The starting design was a 91-residue helical minibinder against the eukaryotic small ribosomal subunit protein uS8. All structures and binding effects described here are model predictions, not experimental findings.

Target sequence: MVRMNVLADALKSINNAEKRGKRQVLIRPCSKVIVRFLTVMMKHGYIGELEIIDDHRAGKIVVNLTGRLNKCGVISPRFDVQLKDLEKWQNNLLPSRQFGFIVLTTSAGIMDHEEARRKHTGGKILGFFF

Starting binder: SSEDEENQVIAILLLLILVARKLGLEKDKKKAQKKIFEFVSSDPSPEEIKEGYKFLAEVAEDILEVIEKSKDDNEGERKLVKQLLAIAKSH

This is the structural model for those sequences.
């Protein structure tokens, strides 16, 4: 079972709002997958704070926009990525700011490629942001 | 759909950037970054998406050439880039 339509719609709404210069966008419904994906984006500073609204239905999310996000999107169909093999080489590299993030669905949940690398896990690519 | 393909091209470029960064291939990293911004700044046509896959294949082949000439063990990078190249060539 894939909930790509709800997530894809949410990310499309965010893209459109950013292009139009809006400061906020309302996301409906509020789902665990959407919240997790947006939380990764928020933690990296691509969007502002999330406000979860309980409307006694499927819920809503108010997303504050910073203007930093160029694009976010989902991938369909997904494909597997084995990032743990890459981590062995990165142990000797200086940390550097990278361009963009890959968001994965893994057995341990939804996370960005940096967290997946640190946890030595692989998964399927769910989406991206930059 | 064309949106699905656009997103796939972007995702593959981001993965190639990860590999290029790890291998110290700054020129390939910058080429991929530039291509992504070109995609986002204009709503790409189906023809531009097709050129995007061709560009992906070119970058992936450049990276593989460096890996093949390297004496370092880059098997993880080789596997990933070959996977990405196969996807690009299927389009």
């Amino acid at each position: 079972m894939v909930r790509m339509n709800v997530l894809a719609d949410a990310l499309k709404s965010i893209n459109n709002a950013e292009k139009r210069g809006k400061r906020q966008v309302l996301i409906r419904p509020c789902s665990k997958v959407i919240v997790r994906f947006l939380t990764v984006m928020m933690k990296h500073g691509y969007i502002g704070e999330l406000e979860i609204i309980d409307d006694h239905r499927a819920g809503k999310i108010v997303v504050n926009l910073t203007g930093r996000l160029n694009k976010c999107g989902v991938i369909s169909p997904r494909f597997d990525v084995q990032l743990k093999d890459l981590e062995k080489w990165q142990n000797n590299l200086l940390p550097s700011r990278q361009f963009g993030f890959i968001v994965l669905t893994t057995s341990a949940g939804i996370m960005d490629h940096e967290e997946a690398r640190r946890k030595h896990t692989g998964g399927k690519i769910l989406g991206f942001f930059f | 759909s064309s949106e699905d393909e656009e997103n796939q091209v972007i995702a593959i470029l981001l993965l190639l950037i990860l590999v290029a960064r790890k291998l110290g291939l700054e020129k390939d990293k910058k080429k991929a970054q530039k291509k992504i911004f070109e995609f986002v700044s204009s709503d790409p046509s189906p023809e531009e998406i097709k050129e995007g896959y061709k560009f992906l294949a070119e970058v992936a082949e450049d990276i593989l050439e460096v890996i093949e000439k390297s004496k370092d063990d880059n098997e993880g990078e080789r596997k990933l880039v070959k996977q990405l190249l196969a996807i690009a060539k299927s389009h």

Binder helix 1 formed most of the interface. Its I10, A11, L14, L15 and I17 covered a hydrophobic target surface that included I75, F79, F99, I102, F128 and F130. Around this core, binder E6 formed a salt bridge with target K71, while N7 and R21 hydrogen-bonded to the backbone of target V74 and S96, respectively. Helix 2 rested on target F99 and F130, and helix 4 on F79, D80 and L86.

Each round was compared with the reference, the best design up to that point. Substitutions always refer to the binder.

## Round 1: Q8W

Predicted binding of the Q8W variant was on par with the reference. In helix 1, glutamine had only grazed target I75, whereas tryptophan lay against I75, S76, P77 and F79 and hydrogen-bonded to the S76 backbone. The added contact brought no evident benefit, and Q8 stayed.

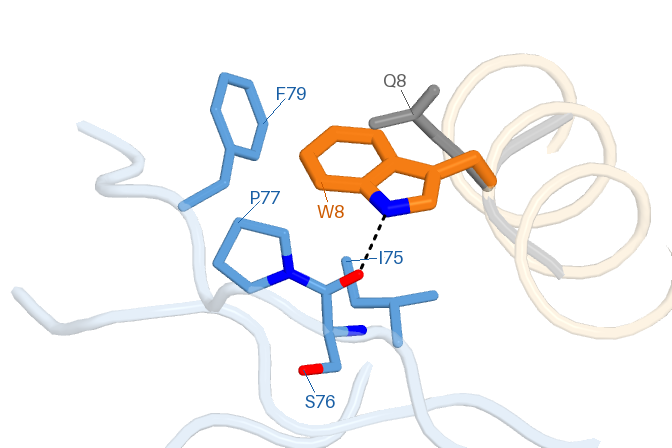
Q8W beside target I75, S76, P77 and F79, with the old side chain in gray, the new in orange and target residues in blue. Dashes in these pictures mark polar contacts in a single prediction; a bond that most other predictions lack is treated as absent in the text.

## Round 2: Q83D

According to the prediction, Q83D bound worse than the reference. This helix 4 glutamine had hydrogen-bonded to the backbone of target D80, but aspartate made no lasting contact. Its shorter reach and negative charge near D80 may explain the decline.

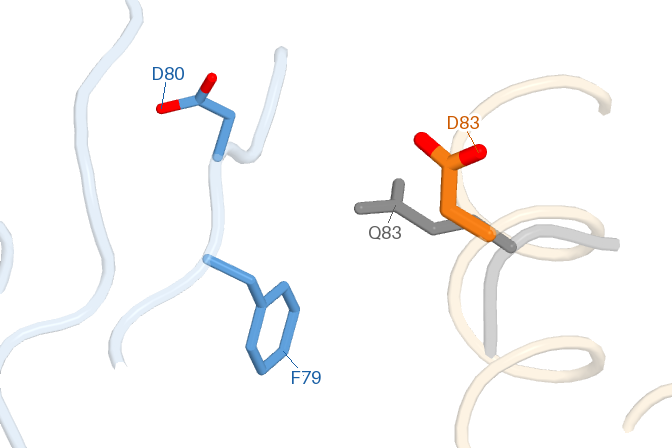
Q83D with target F79 and D80.

## Round 3: I10D, A11V, I12V

Together, I10D, A11V and I12V in helix 1 strongly disfavored predicted binding, and the complex could not be modelled reliably. Binder I10 had lain against target K71, F128 and F130, A11 against I75, and I12 only loosely near F79. Burying an aspartate against aromatic rings was a plausible cause, though it was not tested alone.

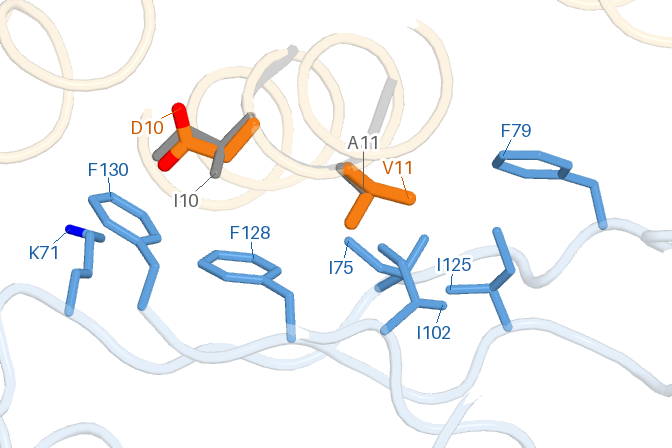
I10D and A11V laid onto the reference pose, with target K71, I75, F128 and F130.

## Round 4: R21L

Modelled with the target, the R21L variant seemed a much weaker binder. This helix 1 arginine had hydrogen-bonded to target Q98 and the S96 backbone, which a leucine side chain cannot do. Leucine met target L93 instead, while binder L14 and I36 lost target F99 and L15 lost I102, suggesting that the disturbance reached the hydrophobic core.

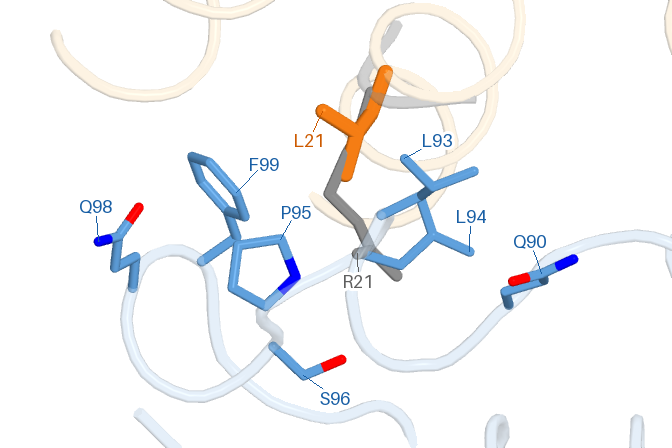
R21L with target L93, S96, Q98 and F99.

## Round 5: N7V, I10L, E77V

N7V, I10L and E77V were expected to weaken the complex greatly. Binder V7 still touched target F128 but lacked the asparagine's hydrogen bond to the V74 backbone. L10 kept the isoleucine's partners, and position 77 in helix 4 moved from target L86 to D85. The missing hydrogen bond may have mattered, but the effects could not be separated.

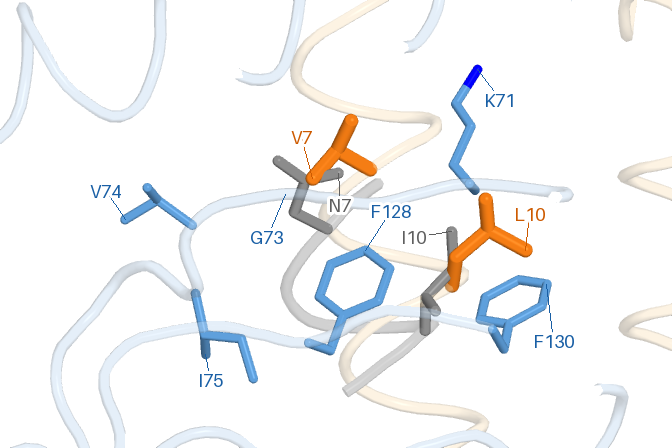
N7V and I10L with target K71, V74, F128 and F130.

## Round 6: K22W, D72M, N74I

With K22W, D72M and N74I, computed binding was level with the reference, which was retained. In helix 1, W22 kept target L86 and exchanged W89 for R117. Binder loop residues D72 and N74 had touched target W89, the latter only faintly, and their hydrophobic replacements found no stable partner.

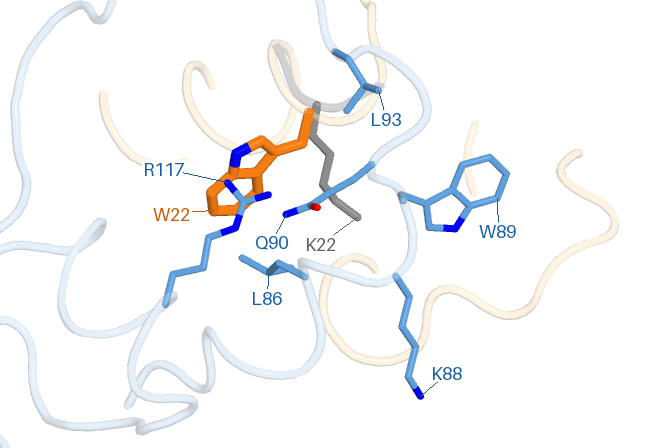
K22W with target L86, W89 and R117.

## Round 7: R21L, Q33I, Q83Y

The variant carrying R21L, Q33I and Q83Y was predicted to bind about as well as the reference and was not adopted. Binder L21 lacked the arginine's hydrogen bonds and any persistent contact. In helix 2, I33 stayed on target F99, while Y83 traded the D80 backbone bond for packing against F79 and V81. Since R21L alone had fared badly, one or both accompanying substitutions probably compensated through hydrophobic contact.

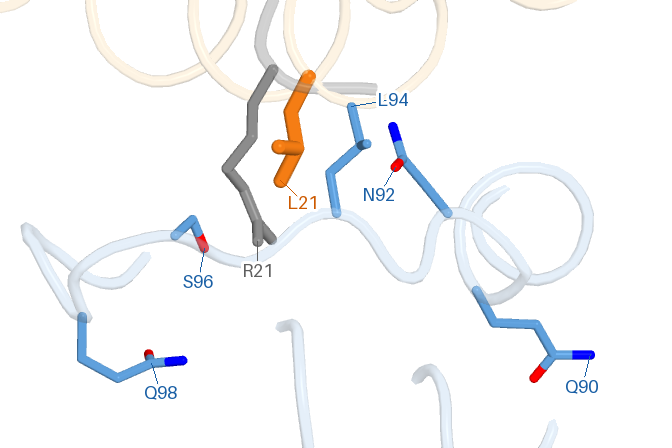
R21L with target L94, S96 and Q98.

## Round 8: K22R, E77A, Q83K

K22R, E77A and Q83K had a neutral influence on predicted binding and were not kept. Binder R22 left target L86 to lie along W89, Q90 and N91, and A77 shifted from L86 to W89. K83 preserved the bond to the target D80 backbone, consistent with a long hydrogen-bond donor suiting that spot.

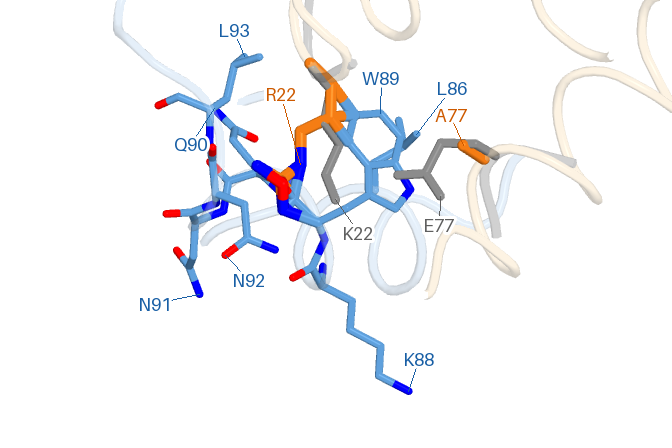
K22R and E77A with target L86, W89, Q90 and N91.

## Round 9: L18I

In the model, L18I seemed a stronger binder, and it became the reference. Both side chains at this helix 1 position rested against target H113, and binder I36 lost its contact with target F99. Isoleucine branches closer to the backbone and may have fitted better, but the contacts did not explain the gain.

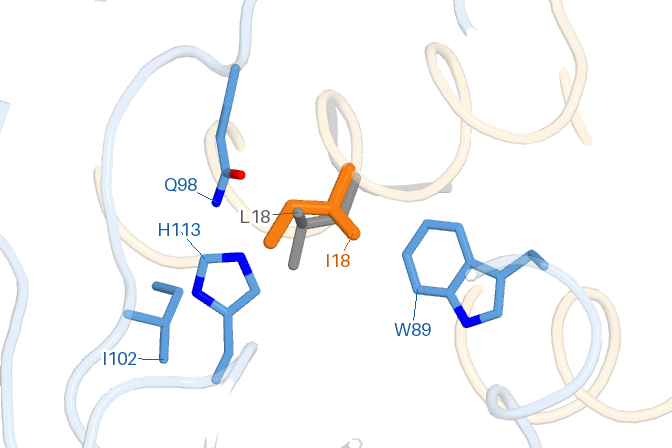
L18I with target W89, Q98, I102 and H113.

## Round 10: L84Y

L84Y was expected to weaken the complex sharply. Like leucine, the helix 4 tyrosine sat against target F79, and binder I12 and I36 even gained contacts with target F79 and F99, respectively. The larger, more polar ring may have fitted poorly, although the contacts offered no clear reason.

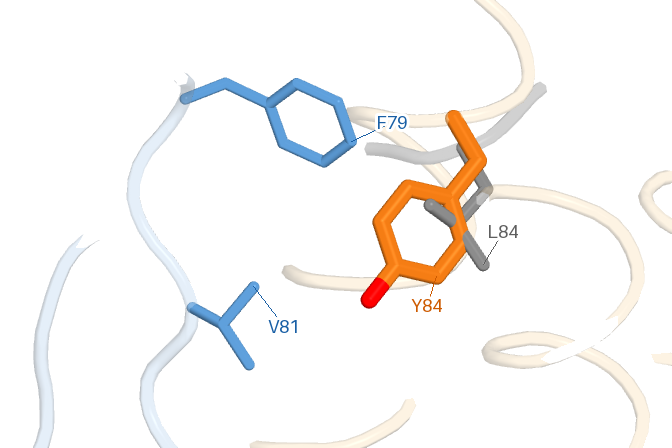
L84Y with target F79 and V81.

## Round 11: L80Q, Q83N, L84M

Predicted binding with L80Q, Q83N and L84M, all in helix 4, was weaker than that of the reference. Binder L80 had only brushed target V81 and L86, whereas Q80 touched V81 and Q82 and hydrogen-bonded to the Q82 backbone. However, the shorter N83 lost the bond to target D80, and M84 no longer held F79. These losses may have outweighed the gain.

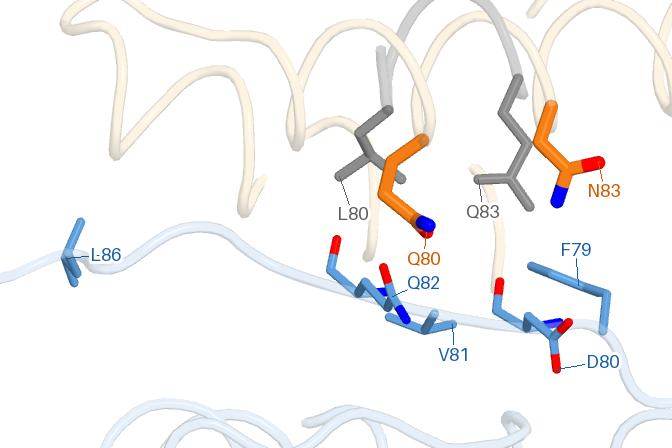
L80Q and Q83N with target F79, D80, V81 and Q82.

## Round 12: K22Y, Q33E, F37L

According to the prediction, the variant with K22Y, Q33E and F37L bound better, and it became the reference. Binder K22 had been hydrogen-bonding to the backbone of target K88 and W89. Y22 instead packed against L86, W89 and R117 and hydrogen-bonded to E114 and R117, a mixed surface suited to a ring bearing a hydroxyl.

In helix 2, E33 stayed on target F99, and L37 touched F130 as well as F99. Binder R21 also gained a salt bridge with target E114. The improvement could not be assigned to any single substitution.

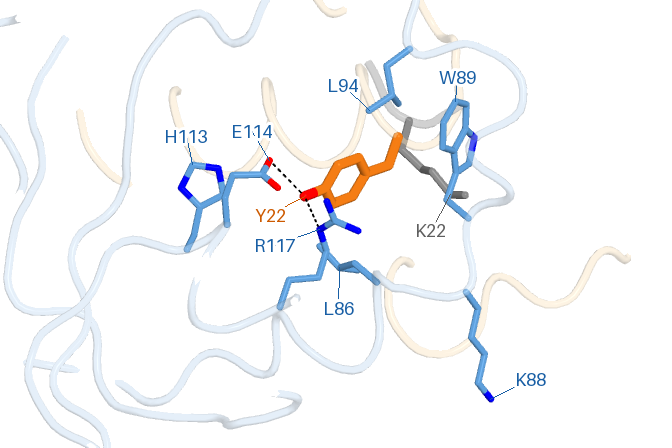
K22Y with target L86, W89, E114 and R117.

## Round 13: E77A

E77A had little influence on predicted binding, so E77 stayed. Alanine touched target W89 in place of L86. Binder V19 and L23 also reached W89, while L37 lost target F130. The glutamate appeared dispensable.

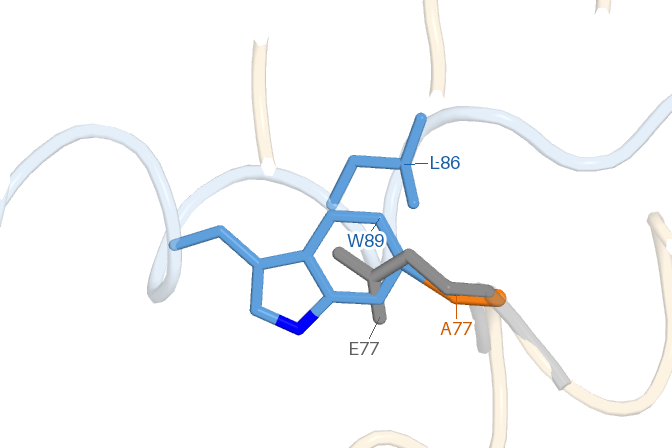
E77A with target L86 and W89.

## Round 14: N7W, L15E, E77I

The modelled N7W, L15E and E77I variant seemed a far weaker binder, with no dependable placement on the target. Binder N7 had bonded to the target V74 backbone, L15 had nestled among F79, V81, L83 and I102, and E77 had touched L86. A charge in that hydrophobic pocket and added bulk at position 7 were both plausible causes.

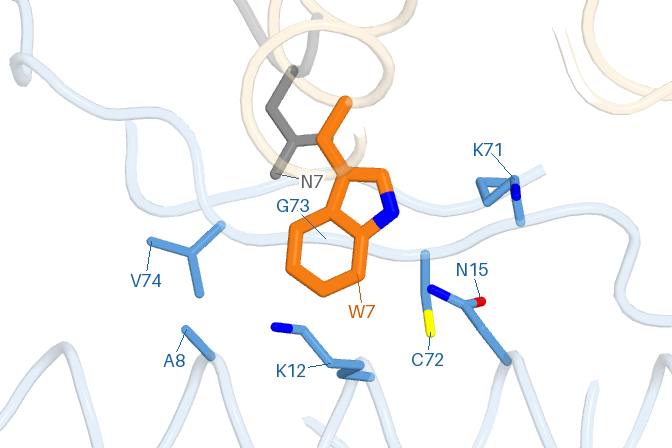
N7W with target K12, K71, G73 and V74.

## Round 15: K71P, D72K, G76S

K71P, D72K and G76S were expected to leave the complex about as stable, and the reference stood. In the binder loop, position 71 remained clear of the target, while K72 gained contact with target W89. In helix 4, S76 touched target D85, which glycine had only skimmed. This edge of the interface seemed tolerant of change.

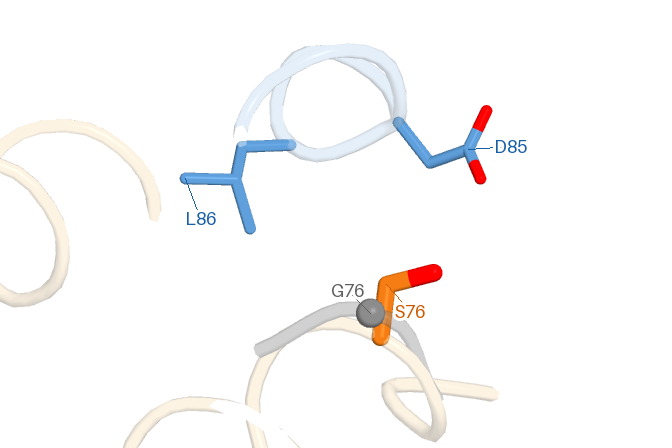
G76S with target D85 and L86.

## Round 16: L14P, R21T, E26K

With L14P, R21T and E26K, computed binding was far weaker than that of the reference, and no trustworthy pose emerged. Binder L14 had sat among target F99, I102, F128 and F130. R21 had bonded to target S96, Q98 and E114, and E26 in helix 2 to S96. Proline probably disrupted helix 1, though the loss of those polar bonds could also have contributed.

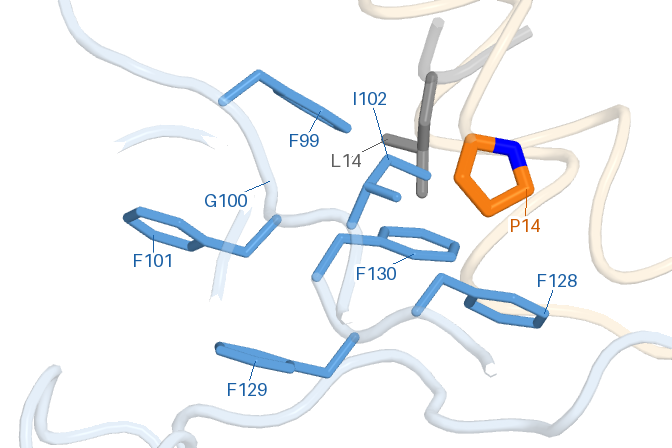
L14P laid onto the reference pose, with target F99, I102, F128 and F130.

## What the target favored

The best design came from round 12 and carried L18I, K22Y, Q33E and F37L. It was predicted to bind far better than the starting design, with a confidently modelled interface.

Final binder: SSEDEENQVIAILLLLIIVARYLGLEKDKKKAEKKILEFVSSDPSPEEIKEGYKFLAEVAEDILEVIEKSKDDNEGERKLVKQLLAIAKSH

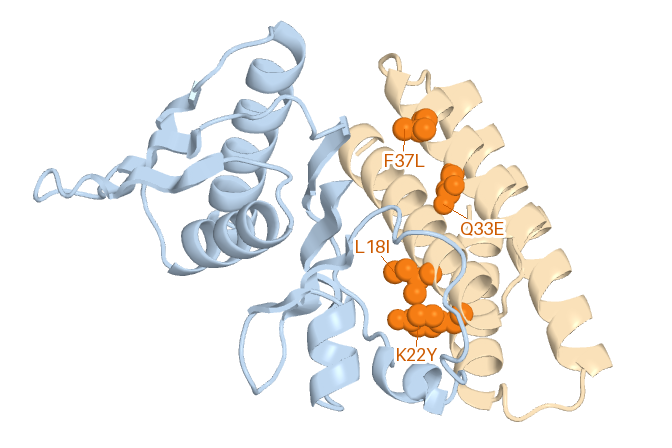
The final complex, with the target in pale blue, the binder in pale orange and side chains differing from the start as orange spheres.

The predictions favored an intact helix 1 with aliphatic side chains at binder positions 10, 14 and 15, covering target F79, F99, I102, F128 and F130. Isoleucine was preferred to leucine at 18, and leucine to tyrosine at 84. The best design also placed L37 against target F99 and F130, and Y22 against W89, E114 and R117.

Around this core, the predictions supported keeping binder N7 and R21 as hydrogen-bonding residues, although other substitutions could offset the loss of R21. At 83, glutamine, lysine and tyrosine appeared in variants that held level, while the shorter aspartate and asparagine appeared in weaker ones. The predictions argued against sets of substitutions that put an acid into the hydrophobic core or a proline into helix 1, and added contacts at position 8 or around the loop before helix 4 brought no clear gain.